# Designing a minibinder against a DUF1573 protein

The target was a DUF1573 domain-containing protein from Bacteroidota, and the sequence used may represent just one domain of it.

Target sequence: MKTIFLTIVSFCFSAFAYTQETNTVVTDNPNAPEISFDKEAHDFGKIEKAGNGSCIFKFTNIGKEPLTLTNVKASCGCTTPYWPKEPIESGKSAEIKVKYDTNRIGKFSKTISVYSNAKTSMKRLKISGEVYDPYDAGAPIKEESPFSPKAQ

Starting binder, 89 residues: DEELHFPYQFEEEEDYYLAQQFLRNLQQMLNQQEGYYDVDNPAFRRYVRRYLRQNFGQFLQQNQIPYEFDEADVEELLRYFLRLLRRNQ

In silico complex, binder last:
């Protein structure tokens, strides 16, 4: 045993050892959970101020092991995600609900990061749209100076 | 004095300091204008809004600050900055 081992180490050990240890240490899990979204972006279009800023991102566990969402983060506090905490079984679907603060006027584009135990451990979702105030539309605009002259 | 709450969450604390410095520089520029301003004047608010839209996004890019700067962010930053100006008058 020792004599054969020394002979192999001299000629092939370095190549085989790295190959064997790499193959042994780096094992892909073909059954790992995987997350698949029906859509990865949602465009609200135009929304009135204080209107409905809620949407749903449906996803499916297309892997064989249970999928668990570990965290869901929005890029700002203006966007609130809600997600299931329970594992999603193989082939089952669930939803992430996202609410945008529609008291914020203007065009918006925000990212939601979805963390999980899936092979793709982080997925990015995007929401976009424009919030407008219908009660400001049609007011006449007069050209006025942004600065007043000093007192005379 | 009520604490003003900066509307953005940056990953780095230094980026928050840089953004506050941008706003201080803008306030200084406004105070050096010939004449005076009223934070309730719509023309003044449009002037500041245009300035923020044009320059704050560029500031973020120049300092490599990762933040999605959109029109709703402009409006929120404007509201914050106008409150800051009101406190300092």
């Amino acid at each position: 045993m020792k004599t054969i081992f020394l002979t192999i180490v001299s000629f092939c050990f370095s190549a085989f050892a790295y190959t064997q240890e790499t193959n042994t240490v780096v094992t892909d899990n073909p059954n790992a959970p995987e997350i698949s979204f029906d859509k990865e972006a949602h465009d609200f279009g135009k929304i009135e101020k204080a209107g409905n800023g809620s949407c749903i991102f449906k996803f499916t566990n297309i892997g064989k092991e249970p999928l668990t969402l570990t965290n869901v983060k929005a890029s700002c506090g203006c966007t609130t995600p809600y997600w299931p905490k329970e594992p999603i079984e193989s082939g089952k679907s669930a939803e992430i609900k996202v609410k945008y603060d529609t008291n914020r006027i203007g065009k918006f584009s925000k990212t939601i990061s979805v963390y999980s135990n899936a092979k793709t451990s982080m997925k990015r979702l995007k929401i976009s749209g424009e919030v407008y105030d219908p009660y400001d539309a049609g007011a006449p605009i007069k050209e006025e100076s942004p600065f007043s002259p000093k007192a005379q | 004095d009520e604490e003003l709450h900066f509307p953005y969450q940056f990953e780095e604390e230094e980026d928050y300091y840089l953004a506050q410095q941008f706003l201080r520089n803008l306030q200084q520029m406004l105070n050096q204008q010939e004449g005076y301003y009223d934070v309730d004047n719509p023309a003044f608010r449009r002037y500041v809004r245009r300035y923020l839209r044009q320059n704050f996004g560029q500031f973020l890019q120049q300092n490599q600050i990762p933040y999605e700067f959109d029109e709703a962010d402009v409006e929120e930053l404007l509201r914050y900055f106008l409150r800051l100006l009101r406190r300092n008058q």

The starting binder met the target in two regions. One was a loop and strand running from R104 to T111, rich in positive charge. The other was a loop near the C terminus, from E144 to S148, where binder side chains gathered around P146 and F147.

All structures and binding effects here were computed, not measured, and may be mistaken. Each mutant was compared with the baseline, the best design up to that point. Changes always refer to binder residues.

## Y36S, D70E and E76D

Binder Y36 made a backbone hydrogen bond with target S148. D70 lay against target K107 and F108, hydrogen-bonded to the S109 backbone and formed a salt bridge with K110. Binder E76 packed and paired with target R104.

One would expect this mutant to bind more tightly than the starting design, and it became the baseline. S36 kept the backbone bond, which needs no particular side chain, and D76 kept its salt bridge. E70 retained only the packing, but binder E11 gained a salt bridge with target R124, and binder Q9 settled against target S75. The benefit may have come from this wider adjustment.

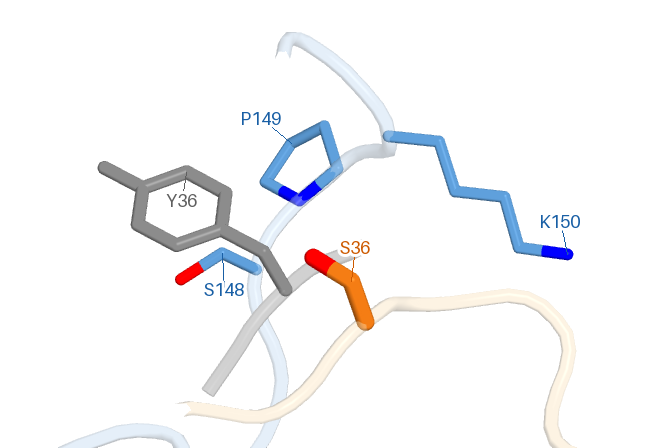
Y36S beside target S148, P149 and K150, with the old side chain gray, the new one orange and target residues blue. Only one of the repeated predictions is pictured each time, with dashes for its possible hydrogen bonds; the discussion ignores those that don't recur across predictions.

## Y37K and E70K

Binder Y37 rested on target F147, and E70 on target K107 and F108.

For predicted binding, the pair was very harmful. The mutant could not be placed on the target with confidence, and the baseline stood. Lysine at 70 plausibly met repulsion from the target's lysines, while lysine at 37 removed an aromatic partner for F147. Either could have been responsible.

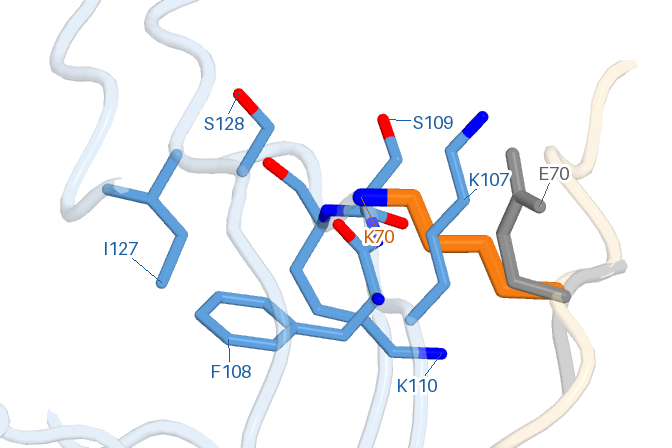
E70K laid onto the baseline's pose, near target K107, F108, S109 and K110.

## E2D, E70D and D76E

Binder E2 had no lasting contact, E70 lay against target K107 and F108, and D76 paired with target R104.

Given these changes, the mutant was expected to fall short of the baseline and was dropped. D2 stayed uninvolved and E76 kept the salt bridge. D70 recovered its bonds to target S109 and K110 but left K107, and the binder's Q9 and E11 lost hold of target S75 and R124. Local bonds were apparently regained at the expense of contacts farther away.

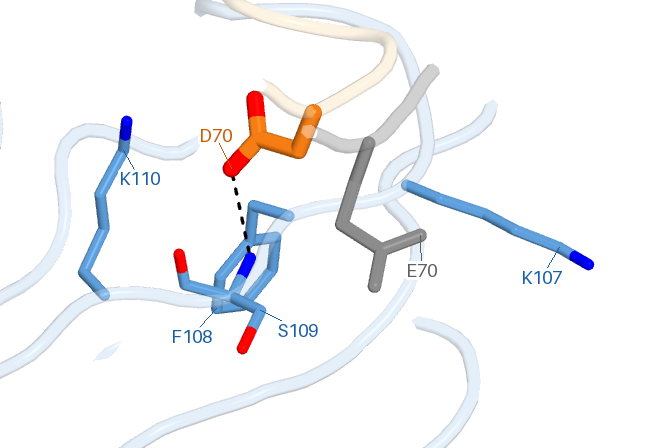
E70D beside target K107, F108, S109 and K110.

## E34D, F44S and E68R

Binder E34 made no steady contact. F44 packed against target P146 and F147, while E68 hydrogen-bonded to target S109 and formed a salt bridge with K126.

Predicted binding decreased, so the baseline was retained. Neither D34 nor S44 engaged the target, and binder L30 and Y37 also came away from F147. R68 sat near the like charge of target K107. Both a weakened hydrophobic cluster and repulsion were plausible causes.

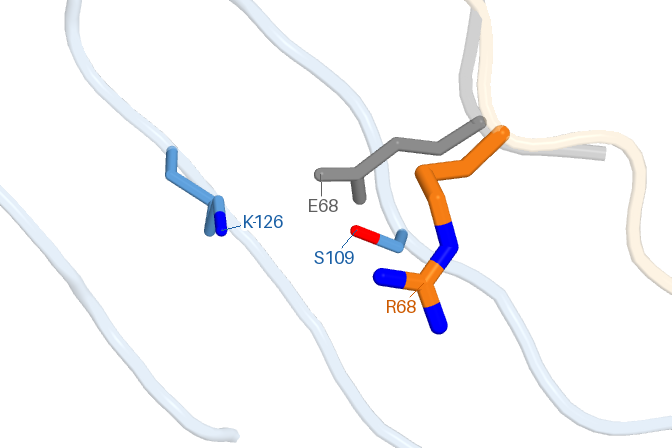
E68R with target S109 and K126.

## Y8F and Q9E

Binder Y8 only grazed target S75. Q9 packed against that serine and shared a backbone hydrogen bond with it.

This mutant was predicted to bind more strongly and became the baseline. F8 brushed target S75 and C76, E9 preserved the glutamine's contacts, and binder A72 gained packing against target R104. Extra negative charge may have suited this lysine-rich surface, although the direct contacts changed too little to explain the gain.

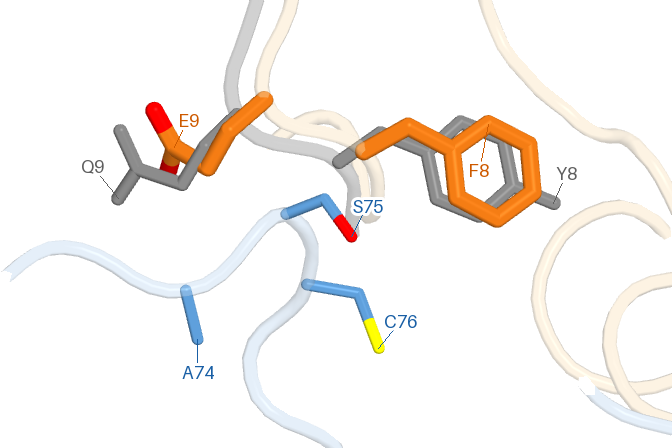
Q9E and Y8F beside target A74, S75 and C76.

## E2P and N41T

Binder E2 had no steady partner, and N41 made only glancing contact with target S145 and P146.

The predicted effect on binding was about neutral, and the changes were not kept. Neither new residue held on to the target. Binder F44 lost its packing on P146 and F147, and A72 left R104. The contacts did not explain why these losses cost so little, but they cautioned against blaming F44S alone for the earlier decline.

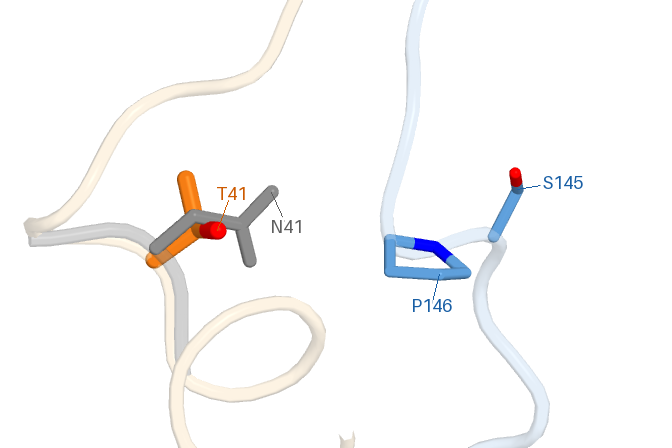
N41T near target S145 and P146.

## L18R, G35N and E70D

Binder L18 had no regular contact, G35 skimmed target S148 through K150, and E70 packed against target K107 and F108.

One would expect this mutant to bind far more weakly, and it was set aside. R18 found no partner, N35 packed on target F147, and D70 again bonded to S109 and K110. Binder Y67 lost its hydrogen bond to target S75, and A72 left G106. These shifts hardly accounted for so large a drop. Replacing a helix leucine or a flexible loop glycine might have disturbed the binder's own fold.

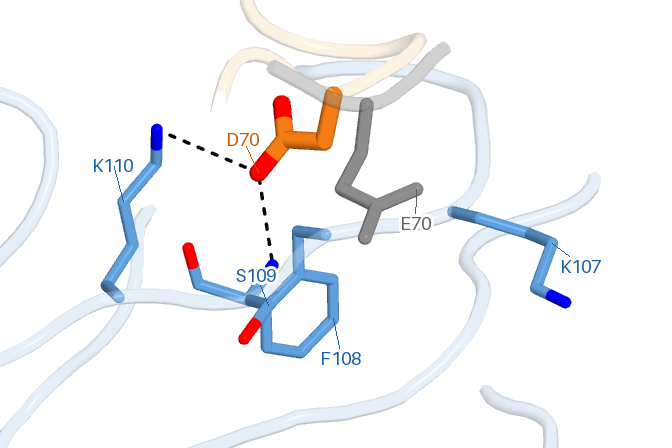
E70D next to target K107, F108, S109 and K110.

## P7L, N25R and E75L

Binder P7 lightly touched target C76 and G77. N25 and E75, both in binder helices, had no steady contacts.

For predicted binding, the combination was beneficial, and it became the baseline. Binder L75 packed against target I105, a good hydrophobic match. L7 itself made little contact, but neighboring F6 gained packing and a backbone hydrogen bond with target G77, perhaps because removing proline freed the backbone. Binder E70 also reached target S109, while R25 remained uninvolved. No single change could be credited.

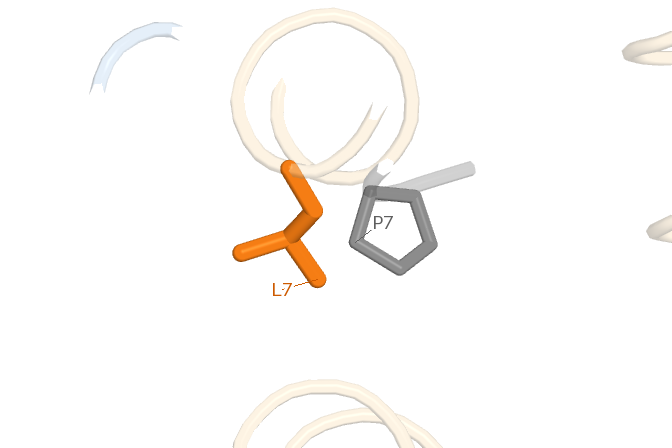
P7L, with no target residue close enough to be drawn.

## L30F, R46V and E70F

Binder L30 packed on target F147, R46 grazed target I141, and E70 lay along target K107, F108 and S109.

With these changes, the mutant was expected to fall far short of the baseline. No reliable binding arrangement emerged, and it was discarded. The larger ring at 30 may have crowded F147, or phenylalanine at 70 may have fitted poorly where an acid had complemented the nearby lysines.

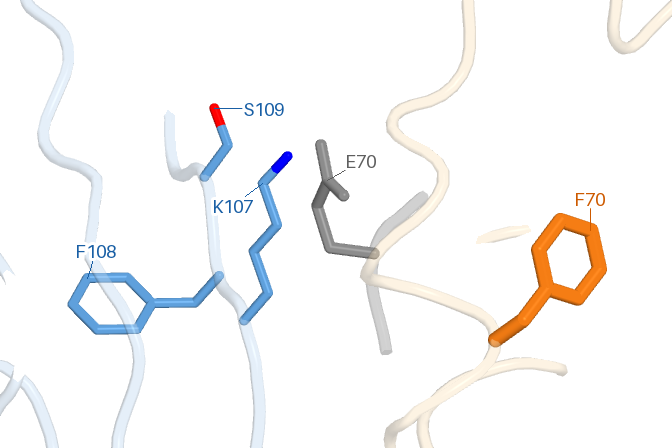
E70F superimposed on the baseline's pose, beside target K107, F108 and S109.

## P42R and E68P

Binder P42 just reached target E144. E68 packed and hydrogen-bonded with target S109 and paired with K126.

The computed effect was a decrease in binding, leaving the baseline in place. R42 merely brushed target A139, P68 scarcely met S109, and binder N41 lost a hydrogen bond to the target's S145 backbone. Like arginine before it, proline could not replace the acid's pairing with K126, which probably contributed.

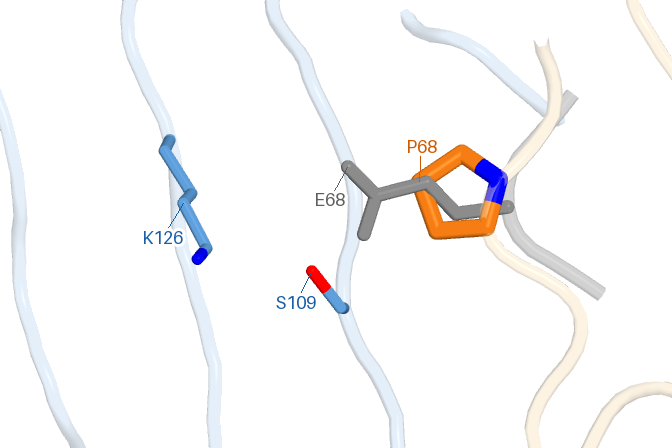
E68P with target S109 and K126.

## Y47F and D73W

Binder Y47 packed against target P146 and F147. Binder D73 formed salt bridges with target R104 and K110.

This mutant was predicted to bind much less strongly and was not kept. Its position on the target was uncertain. Y47F removed only a hydroxyl, whereas D73W put a bulky neutral ring in place of a small bridging acid. That made D73W the likelier cause, though it was not tested alone.

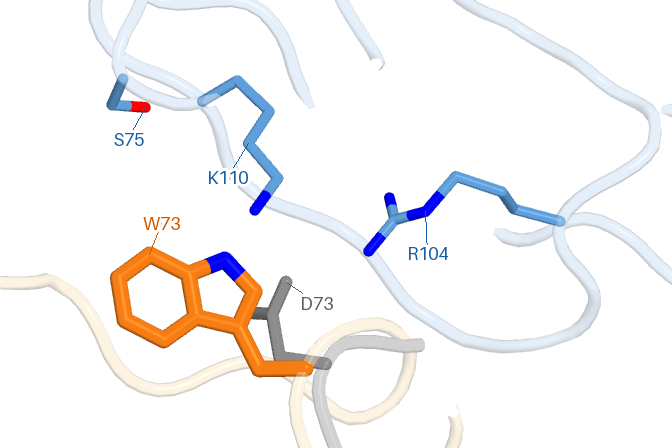
D73W laid onto the baseline's pose, among target S75, R104 and K110.

## G57P and E70D

Binder G57 sat in the third helix without a steady target contact. E70 packed along target K107, F108 and S109.

The prediction for binding was unfavorable, and the baseline stayed. D70 bonded to S109 and K110 but packed only on F108, and binder A72 lost target G106. P57 made no lasting contact and may have strained its helix. Every mutant restoring D70 had fared worse, suggesting that glutamate's longer reach fitted better, although other changes always accompanied it.

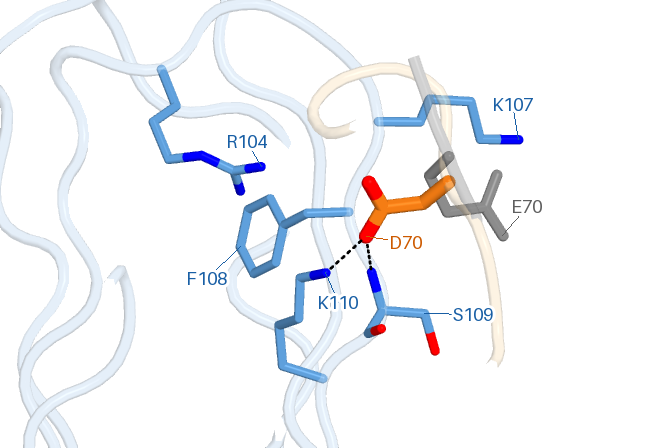
E70D with target R104, K107, F108, S109 and K110.

## E9S, Y67I and E71D

In this baseline, binder E9 formed a salt bridge with target K73 besides holding S75. Y67 packed on target S75 and hydrogen-bonded to its backbone and to K110. E71 barely reached target K107.

One would expect weaker binding from this mutant, and it was dropped. S9 kept the S75 contacts but lost K73, I67 disengaged, and D71 packed on target G106. Binder E68 traded target S109 and K126 for S75 and T111. Losing the acid at 9 and the tyrosine hydroxyl probably outweighed the new contacts.

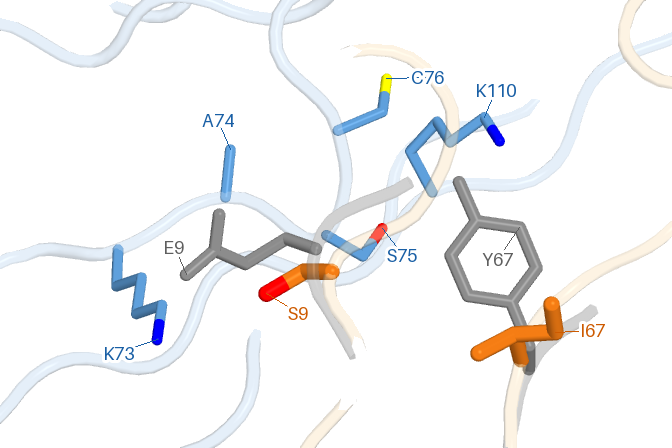
E9S and Y67I near target K73, A74, S75, C76 and K110.

## F8Y and E9K

Binder F8 grazed target S75, while E9 paired with target K73 and held the S75 backbone.

For predicted binding, these changes were harmful and were not adopted. Y8 made the same faint contact. K9 packed on target S75 and C76 but lost both the salt bridge and the backbone bond. Charge reversal beside K73 was the more likely explanation.

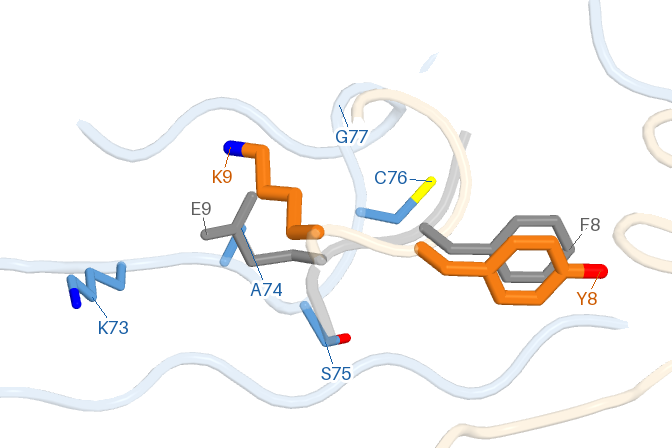
E9K and F8Y beside target K73, A74, S75, C76 and G77.

## E9L, G35W and D73E

Binder E9 engaged target K73 and S75, G35 skimmed target F147, S148 and K150, and binder D73 bridged target R104 and K110.

Given these changes, the mutant was expected to fall far below the baseline, which was retained. L9 kept S75 but lost K73, and binder E73 kept K110 but lost R104. W35 packed along target F147 through P149, while binder Q33 left F147. The added bulk apparently could not compensate for the lost charge pairing, and may itself have distorted the loop.

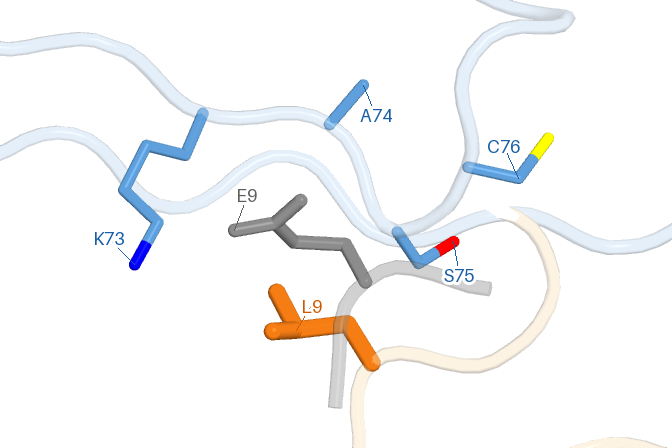
E9L near target K73, A74, S75 and C76.

## The final design and what the predictions favored

The best design carried P7L, Y8F, Q9E, N25R, Y36S, D70E, E75L and E76D. It was predicted to bind far better than the start, with a confidently modelled interface.

Final sequence: DEELHFLFEFEEEEDYYLAQQFLRRLQQMLNQQEGSYDVDNPAFRRYVRRYLRQNFGQFLQQNQIPYEFEEADVLDLLRYFLRLLRRNQ

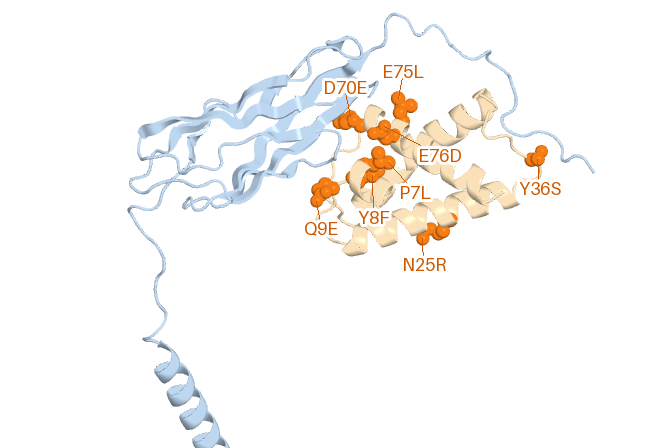
The whole final complex, with the target pale blue, the binder pale orange and side chains differing from the start as orange spheres.

The predictions favored acids facing the target's positive charges: binder E9 at K73, E11 at R124, E68 at K126, D73 between R104 and K110, and D76 at R104. Length seemed to matter as well, with glutamate preferred at binder position 70 and aspartate at 73.

They also favored hydrophobic and aromatic cover for the target's P146 and F147, supplied by binder L30, Y37, F44 and Y47, and a leucine at binder position 75 against target I105. Binder Y67 linked target S75 and K110. Backbone hydrogen bonds from binder F6, E9, S36 and A72 secured target G77, S75, S148 and K107, respectively.

Since changes came in groups, each preference remained an inference. The predictions argued against positive or nonpolar replacements at binder positions 9, 68 and 70, a bulky ring at 73, and removing the tyrosine at 67. They also gave reason for caution in replacing the binder's glycines at 35 and 57.